How does a small protein hold on to a helical surface where greasy and charged side chains lie side by side? Covering the first releases ordered water, but covering the second is costly unless they find new partners. That is the problem posed by our target, a DUF1492 domain-containing protein from Dialister.

The target sequence is: MDSTKDFLEMVYKERKSISLLKRQYEEARKSLHYIKGLDYSRPHVTGGETADLSCKLVAIENEQERYIAALACQLERYTADRQKAAAIISRVSNPVSRAILQCRYIDGMKYEDICETVNYEQAQVMRLRASGLQELADVVT

We start from this 72-residue minibinder: MDTIDELLEVAIEIIQIIKMIKKAIKSKKKDDKDSNVVIEALFDKLDQALDKFMQMLNDMGDDDDDDDEKDS

The predicted pose of the binder on its target:
Amino acid sequence: MDSTKDFLEMVYKERKSISLLKRQYEEARKSLHYIKGLDYSRPHVTGGETADLSCKLVAIENEQERYIAALACQLERYTADRQKAAAIISRVSNPVSRAILQCRYIDGMKYEDICETVNYEQAQVMRLRASGLQELADVVT
Amino acid sequence: MDTIDELLEVAIEIIQIIKMIKKAIKSKKKDDKDSNVVIEALFDKLDQALDKFMQMLNDMGDDDDDDDEKDS
């Protein structure tokens, strides 16, 4: 088992986890807008009182705070791991292999997009990626 | 500045704004209209920060979770 490859795969997955949280963030964001919209339309009740709504807004902000704090923790961890990954990848001697690893594991790119960026066919990209990973495994081992 | 680093900065700002809102609501006195103005301004700032955070997440590119990784 190549621990360097496993680490780089973990960094890729960490980045993808952040991107996938977009839907959860959008739902939290819509909930806040919806509550502000209710406040704006609340006069539908004759002189409706806001005390209970203010408590609900605080509860929603507490829930959003917990979500954002957890996300900030994930972002801090990812940032540190990305720095480590970038330093590891910088040791790859072949510049195209190095660029491919950077695109994949630092920028989180799909292989289709990497092919277009480096102007190589997918079979060649996969070979150069494997070569770079093998170079890193040899150094560590 | 990397997009992820900026995401982190905005996330911290959001947390700080939420804490300020909670403190303003907790400190609110009956008949304290200055507190209502502050709370409304903080919600406006929160909305702006959330919009910025959403835009930055969208800019990261989230086209497809499918991945043709074959290594094991």
């Amino acid at each position: 088992m190549d621990s360097t490859k496993d680490f780089l795969e973990m960094v890729y997955k960490e980045r993808k986890s952040i991107s996938l949280l977009k839907r959860q963030y959008e739902e939290a964001r819509k909930s806040l807008h919806y509550i502000k919209g209710l406040d704006y339309s609340r006069p539908h009740v004759t002189g409706g009182e806001t005390a209970d709504l203010s408590c609900k807004l605080v509860a929603i902000e507490n829930e959003q705070e917990r979500y954002i704090a957890a996300l900030a923790c994930q972002l801090e961890r990812y940032t540190a791991d990305r720095q480590k990954a970038a330093a590891i990848i910088s040791r790859v001697s072949n510049p195209v292999s190095r660029a491919i690893l950077q695109c994949r594991y630092i920028d989180g790119m799909k292989y289709e997009d990497i092919c277009e960026t480096v102007n190589y066919e997918q079979a060649q990209v996969m070979r150069l990626r494997a070569s770079g990973l093998q170079e890193l495994a040899d150094v560590v081992t | 500045m990397d997009t992820i680093d900026e995401l982190l900065e905005v996330a911290i700002e959001i947390i700080q704004i939420i804490k300020m809102i909670k403190k303003a609501i907790k400190s609110k006195k009956k008949d304290d209209k200055d507190s209502n103005v502050v709370i409304e301004a903080l919600f406006d700032k929160l909305d702006q920060a959330l919009d910025k955070f959403m835009q930055m997440l969208n800019d990261m590119g989230d086209d497809d979770d499918d991945d043709d990784e074959k290594d094991s």

Every structure and binding effect here, however plausible, is computed rather than measured. The binder lays two helices against the target and trails an acidic tail. Edits are always to the binder, and we compare each mutant with the baseline, the best design so far.

## Mutant 1

We begin with N58M, at a second-helix residue that hydrogen-bonds to target K22, and D68E, where the tail brushes target Y111. The pair leaves predicted binding about unchanged, so the baseline stays. Methionine only grazes target K22 and E68 finds no lasting partner, suggesting that the hydrogen bond is worth little.

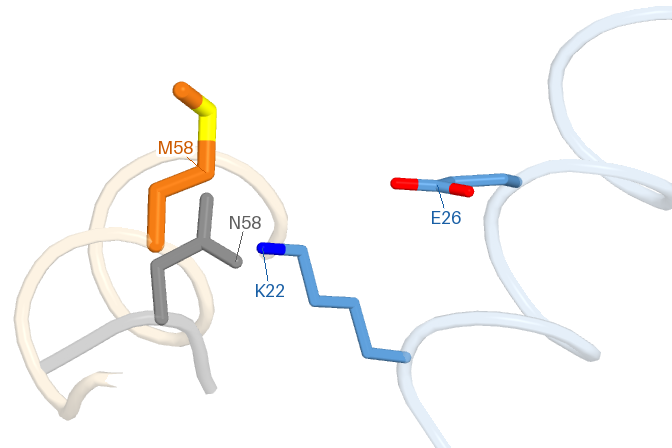
N58M, with the old side chain gray, the new one orange, and target K22 and E26 blue. These views use one predicted model apiece and draw its polar contacts as dashes; the description keeps to bonds found in a majority of the models.

## Mutant 2

K19E reverses a first-helix charge near target E65, and D47G replaces a second-helix aspartate paired with target R29. The binder is expected to bind much as before, and we keep neither edit. The salt bridge disappears and E19 faces a like charge, though new packing against target L53 and L57 may compensate.

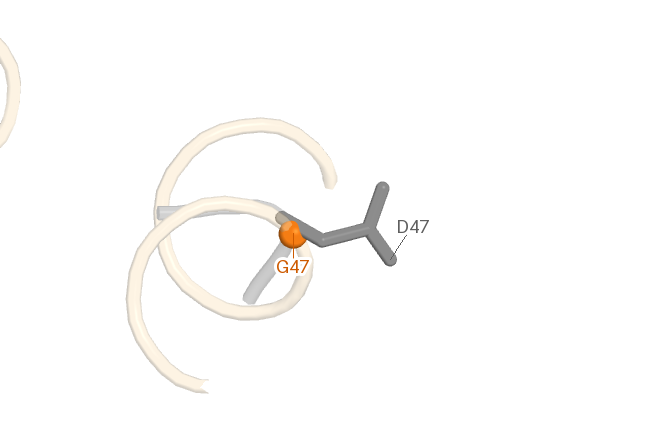
D47G, with the old binder laid onto the new pose and no target residue near enough to draw.

## Mutant 3

K19R changes that same lysine, D44L a residue without a steady partner, and F53Y a ring nestled against target Y25, I68 and L71. Together they render the modelled binder less sticky, and we drop them. No reliable bound arrangement emerges, so contacts cannot tell us why.

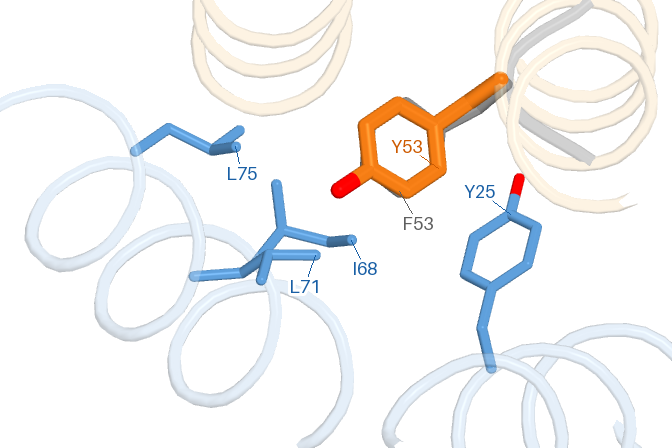
F53Y laid onto the earlier pose, with target Y25, I68, L71 and L75.

## Mutant 4

On the first helix, D2E lengthens an acid paired with target R82, and I15L reshapes a contact with target I68 and A69. Predicted affinity hardly moves, and the baseline stands. E2 loses the salt bridge, while leucine keeps both neighbours and adds target E65, so either aliphatic shape seems to fit.

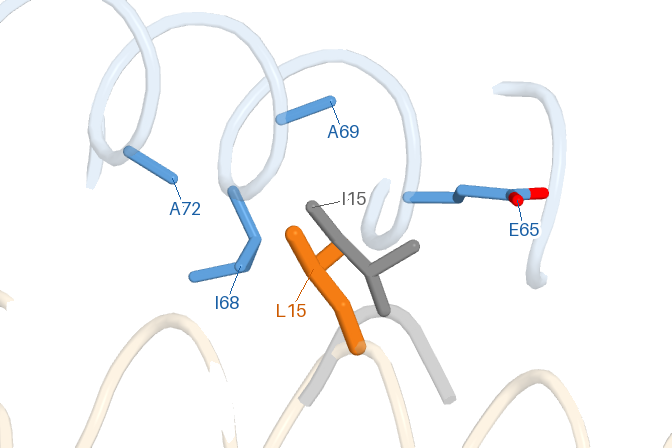
I15L beside target E65, I68, A69 and A72.

## Mutant 5

D5E alters another partner of target R82, and I25V trims a side chain resting on target V58. These edits spare the computed affinity without improving it, so neither stays. The mutant's placement is too uncertain for a structural explanation.

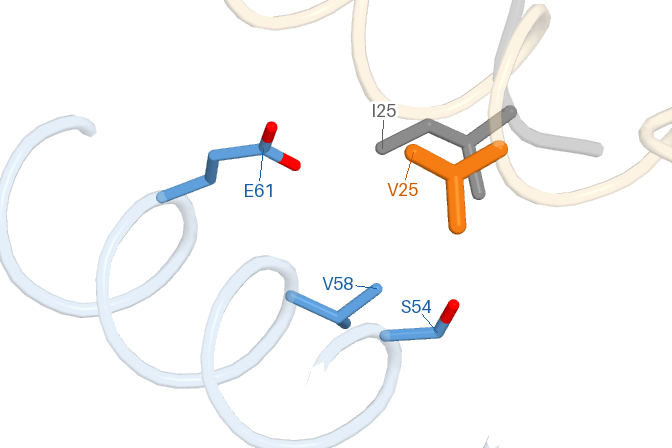
I25V near target S54, V58 and E61.

## Mutant 6

On the second helix, L50Q replaces a leucine lying against target Y25 and R29, and M60L a methionine touching target I18. The target is predicted to be engaged better, and this becomes our baseline.

Q50 keeps the packing and hydrogen-bonds to target Y25, R29 and Q64, while L60 makes a backbone hydrogen bond with target R15. An amide plausibly suits such polar neighbours, though we cannot divide the credit.

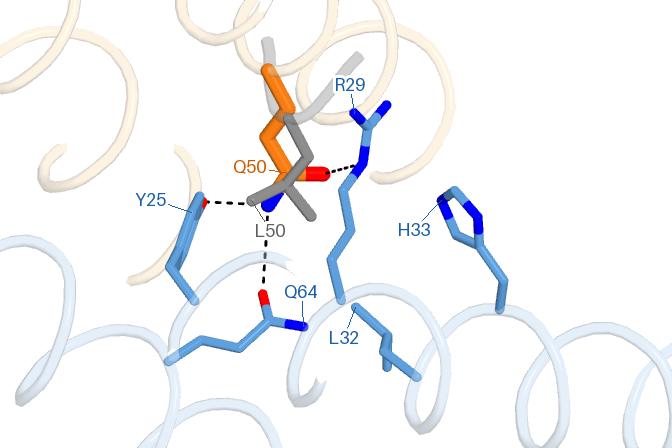
L50Q among target Y25, R29 and Q64.

## Mutant 7

L7N changes a contact with target L75, I25F one with target S54, L57 and V58, and D51E a salt bridge to target R29. The trio weakens predicted binding and is set aside. Without a dependable pose, we can only guess, for instance that asparagine is a poor neighbour for leucine.

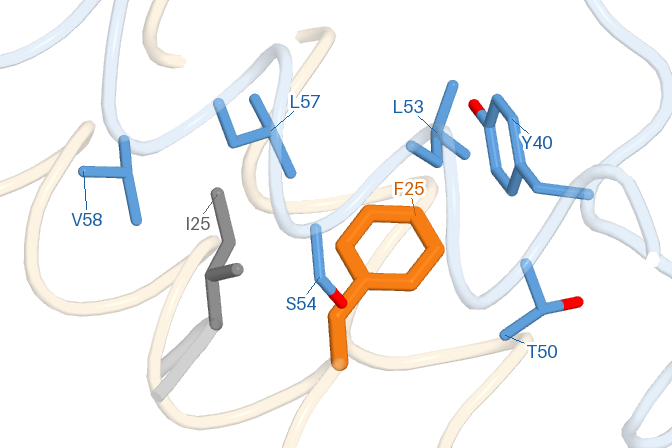
I25F near target Y40, S54, L57 and V58.

## Mutant 8

F43Y adds a hydroxyl to a second-helix ring touching target L32 and K36, and L57F enlarges a residue against target K22. The binder is expected to bind better, so both edits carry forward.

Y43 stays on target L32 and hydrogen-bonds to target E61, while F57 spans target I18, K22 and L71. The new polar link, the broader packing or both could be responsible.

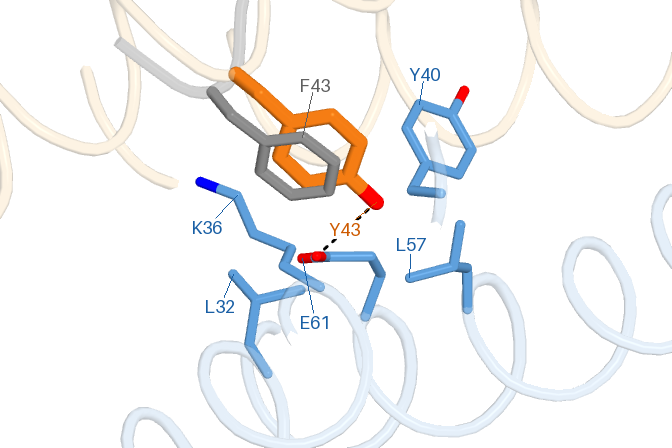
F43Y with target L32, K36 and E61.

## Mutant 9

The binder's own K22 touches target E61, hydrogen-bonds to N62 and pairs with E65. We try K22F with D71W, where the tail grazes target M126. They render the binder less sticky in the prediction, and both are discarded.

The binder shifts, putting F22 against target L32, L57, I60 and E61, and W71 against target Q122 and M126. Extra greasy contact apparently fails to repay the lost polar bonds and first-helix packing.

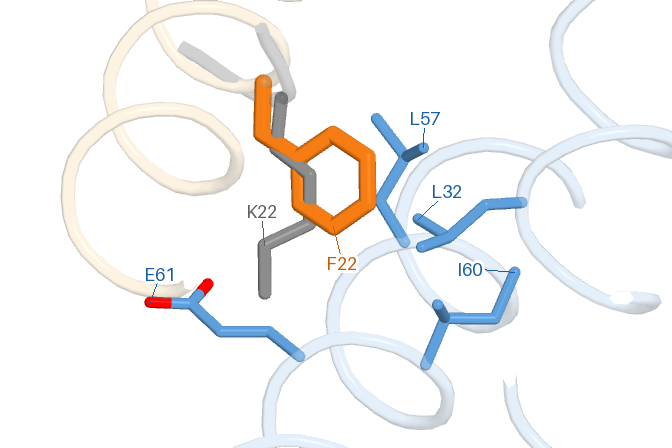
K22F, with the old binder laid onto the new pose, beside target L32, L57, I60 and E61.

## Mutant 10

K22R revisits that lysine, E40D shortens an acid skimming target Y40, and Y43P replaces the ring contacting target L32 and E61. Computed affinity moves sharply downward, so the baseline holds. There is no trustworthy pose, but proline is a reasonable suspect, since it removes the ring and tends to break helices.

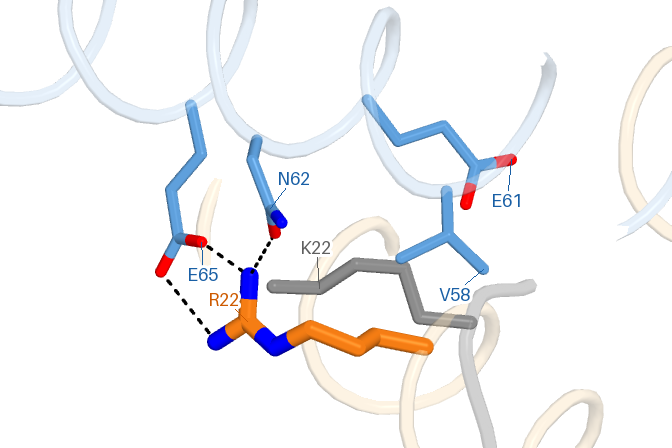
K22R near target V58, E61, N62 and E65.

## Mutant 11

F57L restores leucine where the ring meets target I18, K22 and L71, and D67A removes a tail charge brushing target K110. The pair largely spares predicted affinity, and we retain the baseline. Leucine touches target K22 and L75, and A67 has no regular partner. This hints that Y43 supplies more of the gain in mutant 8.

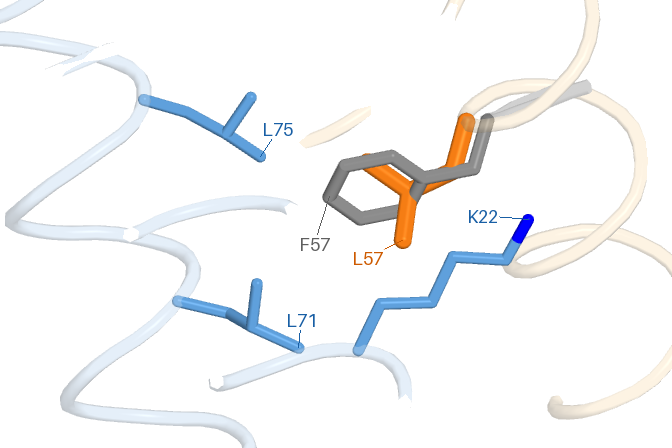
F57L, with the old binder laid onto the new pose, beside target K22, L71 and L75.

## Mutant 12

I14A shrinks a contact with target I68, I25R puts a charge where isoleucine meets target S54, L57 and V58, and G61M replaces an unengaged glycine late in the second helix. The modelled target is engaged far better, and all three edits join the baseline.

The pose shifts, and A14 scarcely reaches target I68. R25 keeps target L57 and forms a salt bridge with E61. M61 settles against target R15, I18, L75 and Y78, with a backbone hydrogen bond to R15. Charge pairing at one end and burial at the other may both help, but no edit is tested alone.

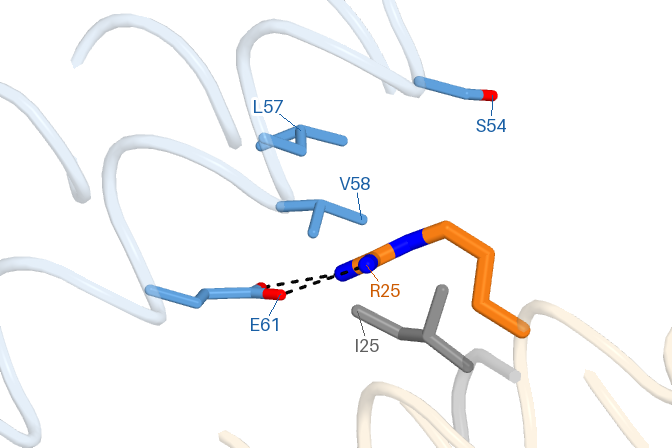
I25R with target S54, L57, V58 and E61.

## Mutant 13

L8Q changes a contact with target A72, and D47N neutralizes an acid bonded to target R29 and H33. They leave computed binding essentially unchanged and are not adopted. Q8 still covers target A72 and hydrogen-bonds to its backbone, while N47 hydrogen-bonds to target R29. As in mutant 2, the charge at 47 looks dispensable.

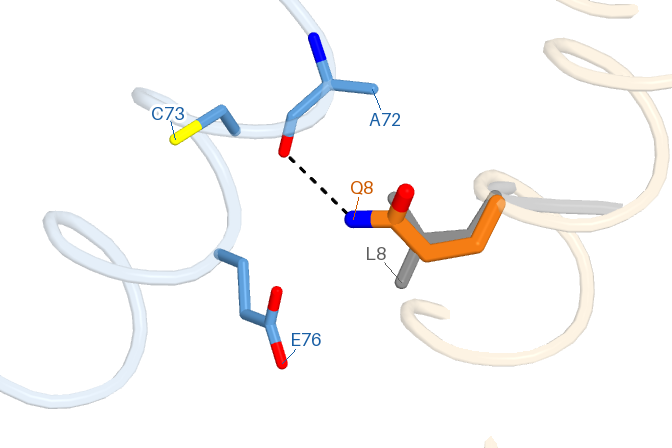
L8Q beside target A72, C73 and E76.

## Mutant 14

K19R and D51I each alter a salt bridge, to target E65 and R29 respectively. The binder is predicted to bind worse, so we keep the baseline. R19 preserves its bridge, whereas I51 hardly reaches target R29. That points toward the lost aspartate, without proving it.

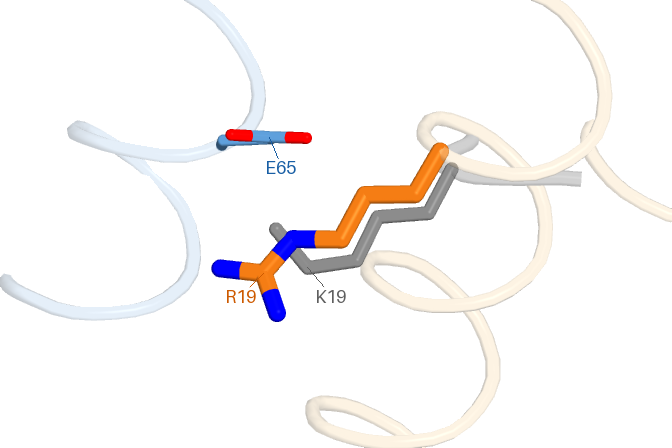
K19R beside target E65.

## Mutant 15

I4V trims a contact with target L75 and E76, and F53Y alters the ring now lying on target L71 and A72. Expected affinity stays about level, and neither edit is kept. V4 retains only target E76, while Y53 touches target I68 and hydrogen-bonds to the backbone of I68 and A72. The hydroxyl seems tolerable when it has partners.

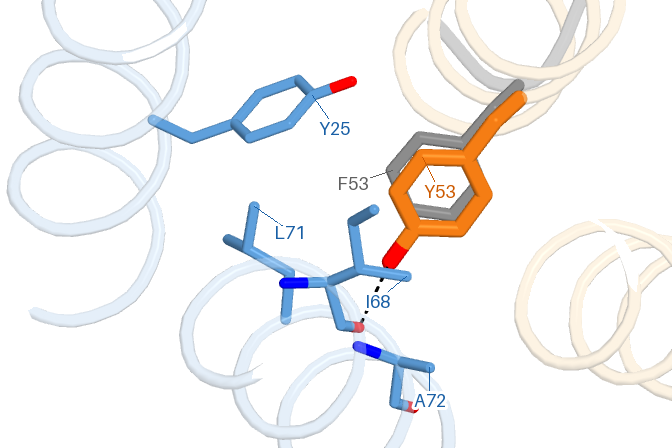
F53Y with target Y25, I68, L71 and A72.

## Mutant 16

K19G removes a partner of target E65, D31P changes a loop residue with no stable contact, and Q50H replaces the amide against target Y25, R29 and I68. The combination compromises predicted affinity and is dropped. H50 hydrogen-bonds to target Y25 and Q64, but neither G19 nor P31 engages. Glycine may also loosen the first helix, where K22 and R25 lose packing.

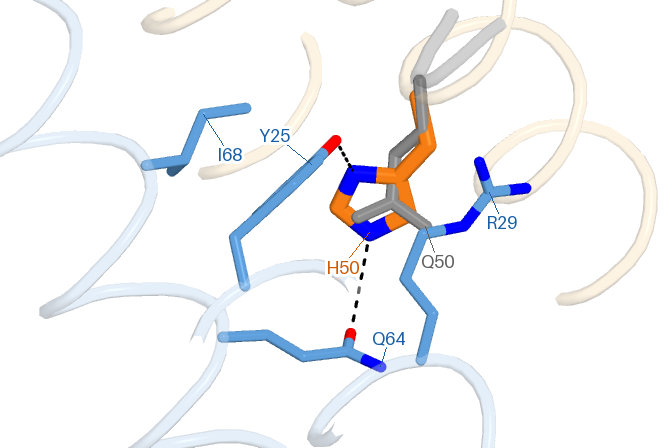
Q50H among target Y25, R29, Q64 and I68.

## Mutant 17

L8Y enlarges the contact with target A72, D47E lengthens the partner of target R29 and H33, and M54I reshapes a residue on target K22 and Y25. The target is modelled as engaged about equally well, so the baseline remains. Y8 adds a hydrogen bond to target E76, and the other two keep their partners, which probably explains the tolerance.

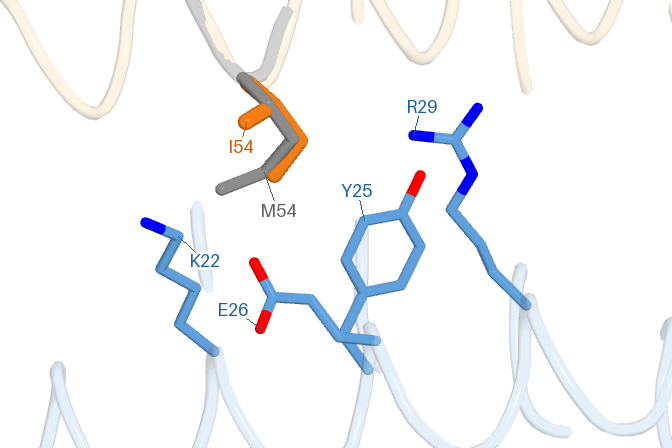
M54I near target K22, Y25, E26 and R29.

## Mutant 18

I4M changes a contact with target L75 and E76, I18F one with target E61, Q64 and E65, and M54E one with target K22 and Y25. The target is expected to be engaged less well, and we pass on these edits.

In a shifted pose, M4 moves to target T79 and F18 keeps the same neighbours. E54 pairs with target R29 but approaches target E26, so repulsion may contribute, as may lost first-helix packing.

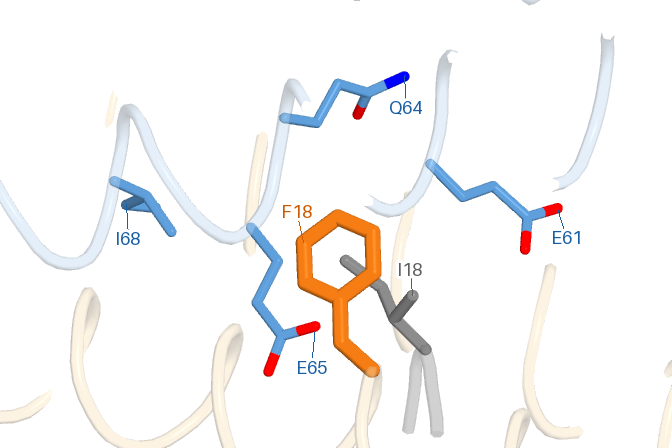
I18F beside target E61, Q64, E65 and I68.

## Mutant 19

R25H and Y43L replace two residues bonded to target E61, and D51S replaces an acid paired with target R29. Together they greatly weaken predicted binding, and none is kept. H25 and S51 offer hydrogen bonds in place of salt bridges, and L43 rests on target K36 and Y40 without bonding to E61. Eroding several polar links at once is the likely cost.

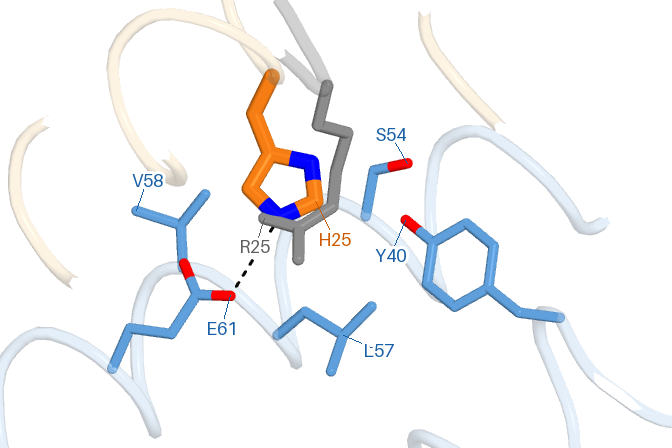
R25H with target L57, V58 and E61.

## What this target wants

The best design overall is mutant 12, predicted to bind far better than the start. It carries I14A, I25R, F43Y, L50Q, L57F, M60L and G61M.

Its sequence is: MDTIDELLEVAIEAIQIIKMIKKARKSKKKDDKDSNVVIEALYDKLDQAQDKFMQMFNDLMDDDDDDDEKDS

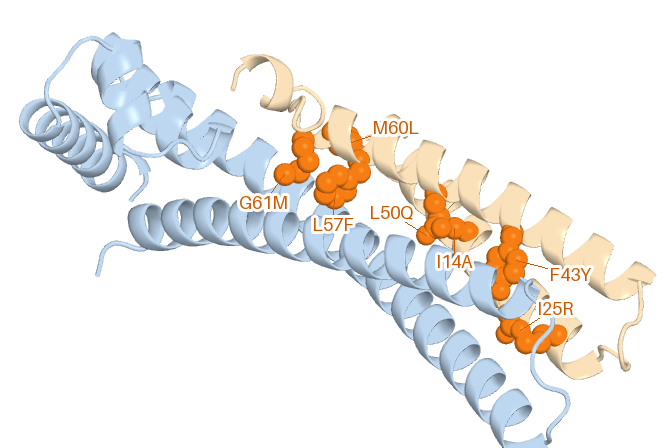
The final complex, with the target pale blue, the binder pale orange, and side chains that differ from the start as orange spheres.

The predictions favor nonpolar side chains at binder positions 4, 7, 15, 53, 57, 60 and 61, covering target I18, I68, L71, A72, L75 and Y78. Exact shape seems negotiable at 4, 15 and 57, and positions 8 and 47 accept varied chemistry.

Around that core, they favor matched polar partners: binder K22 for target N62 and E65, binder R25 and Y43 for target E61, binder Q50 for target Y25, and binder D51 for target R29.

Because the edits come in groups, the warnings are inferences. The predictions argue against proline within a binding helix, an acid at binder position 54 beside target E26, and trading the salt bridges at binder positions 22, 25 and 51 for greasy contact or neutral hydrogen bonds.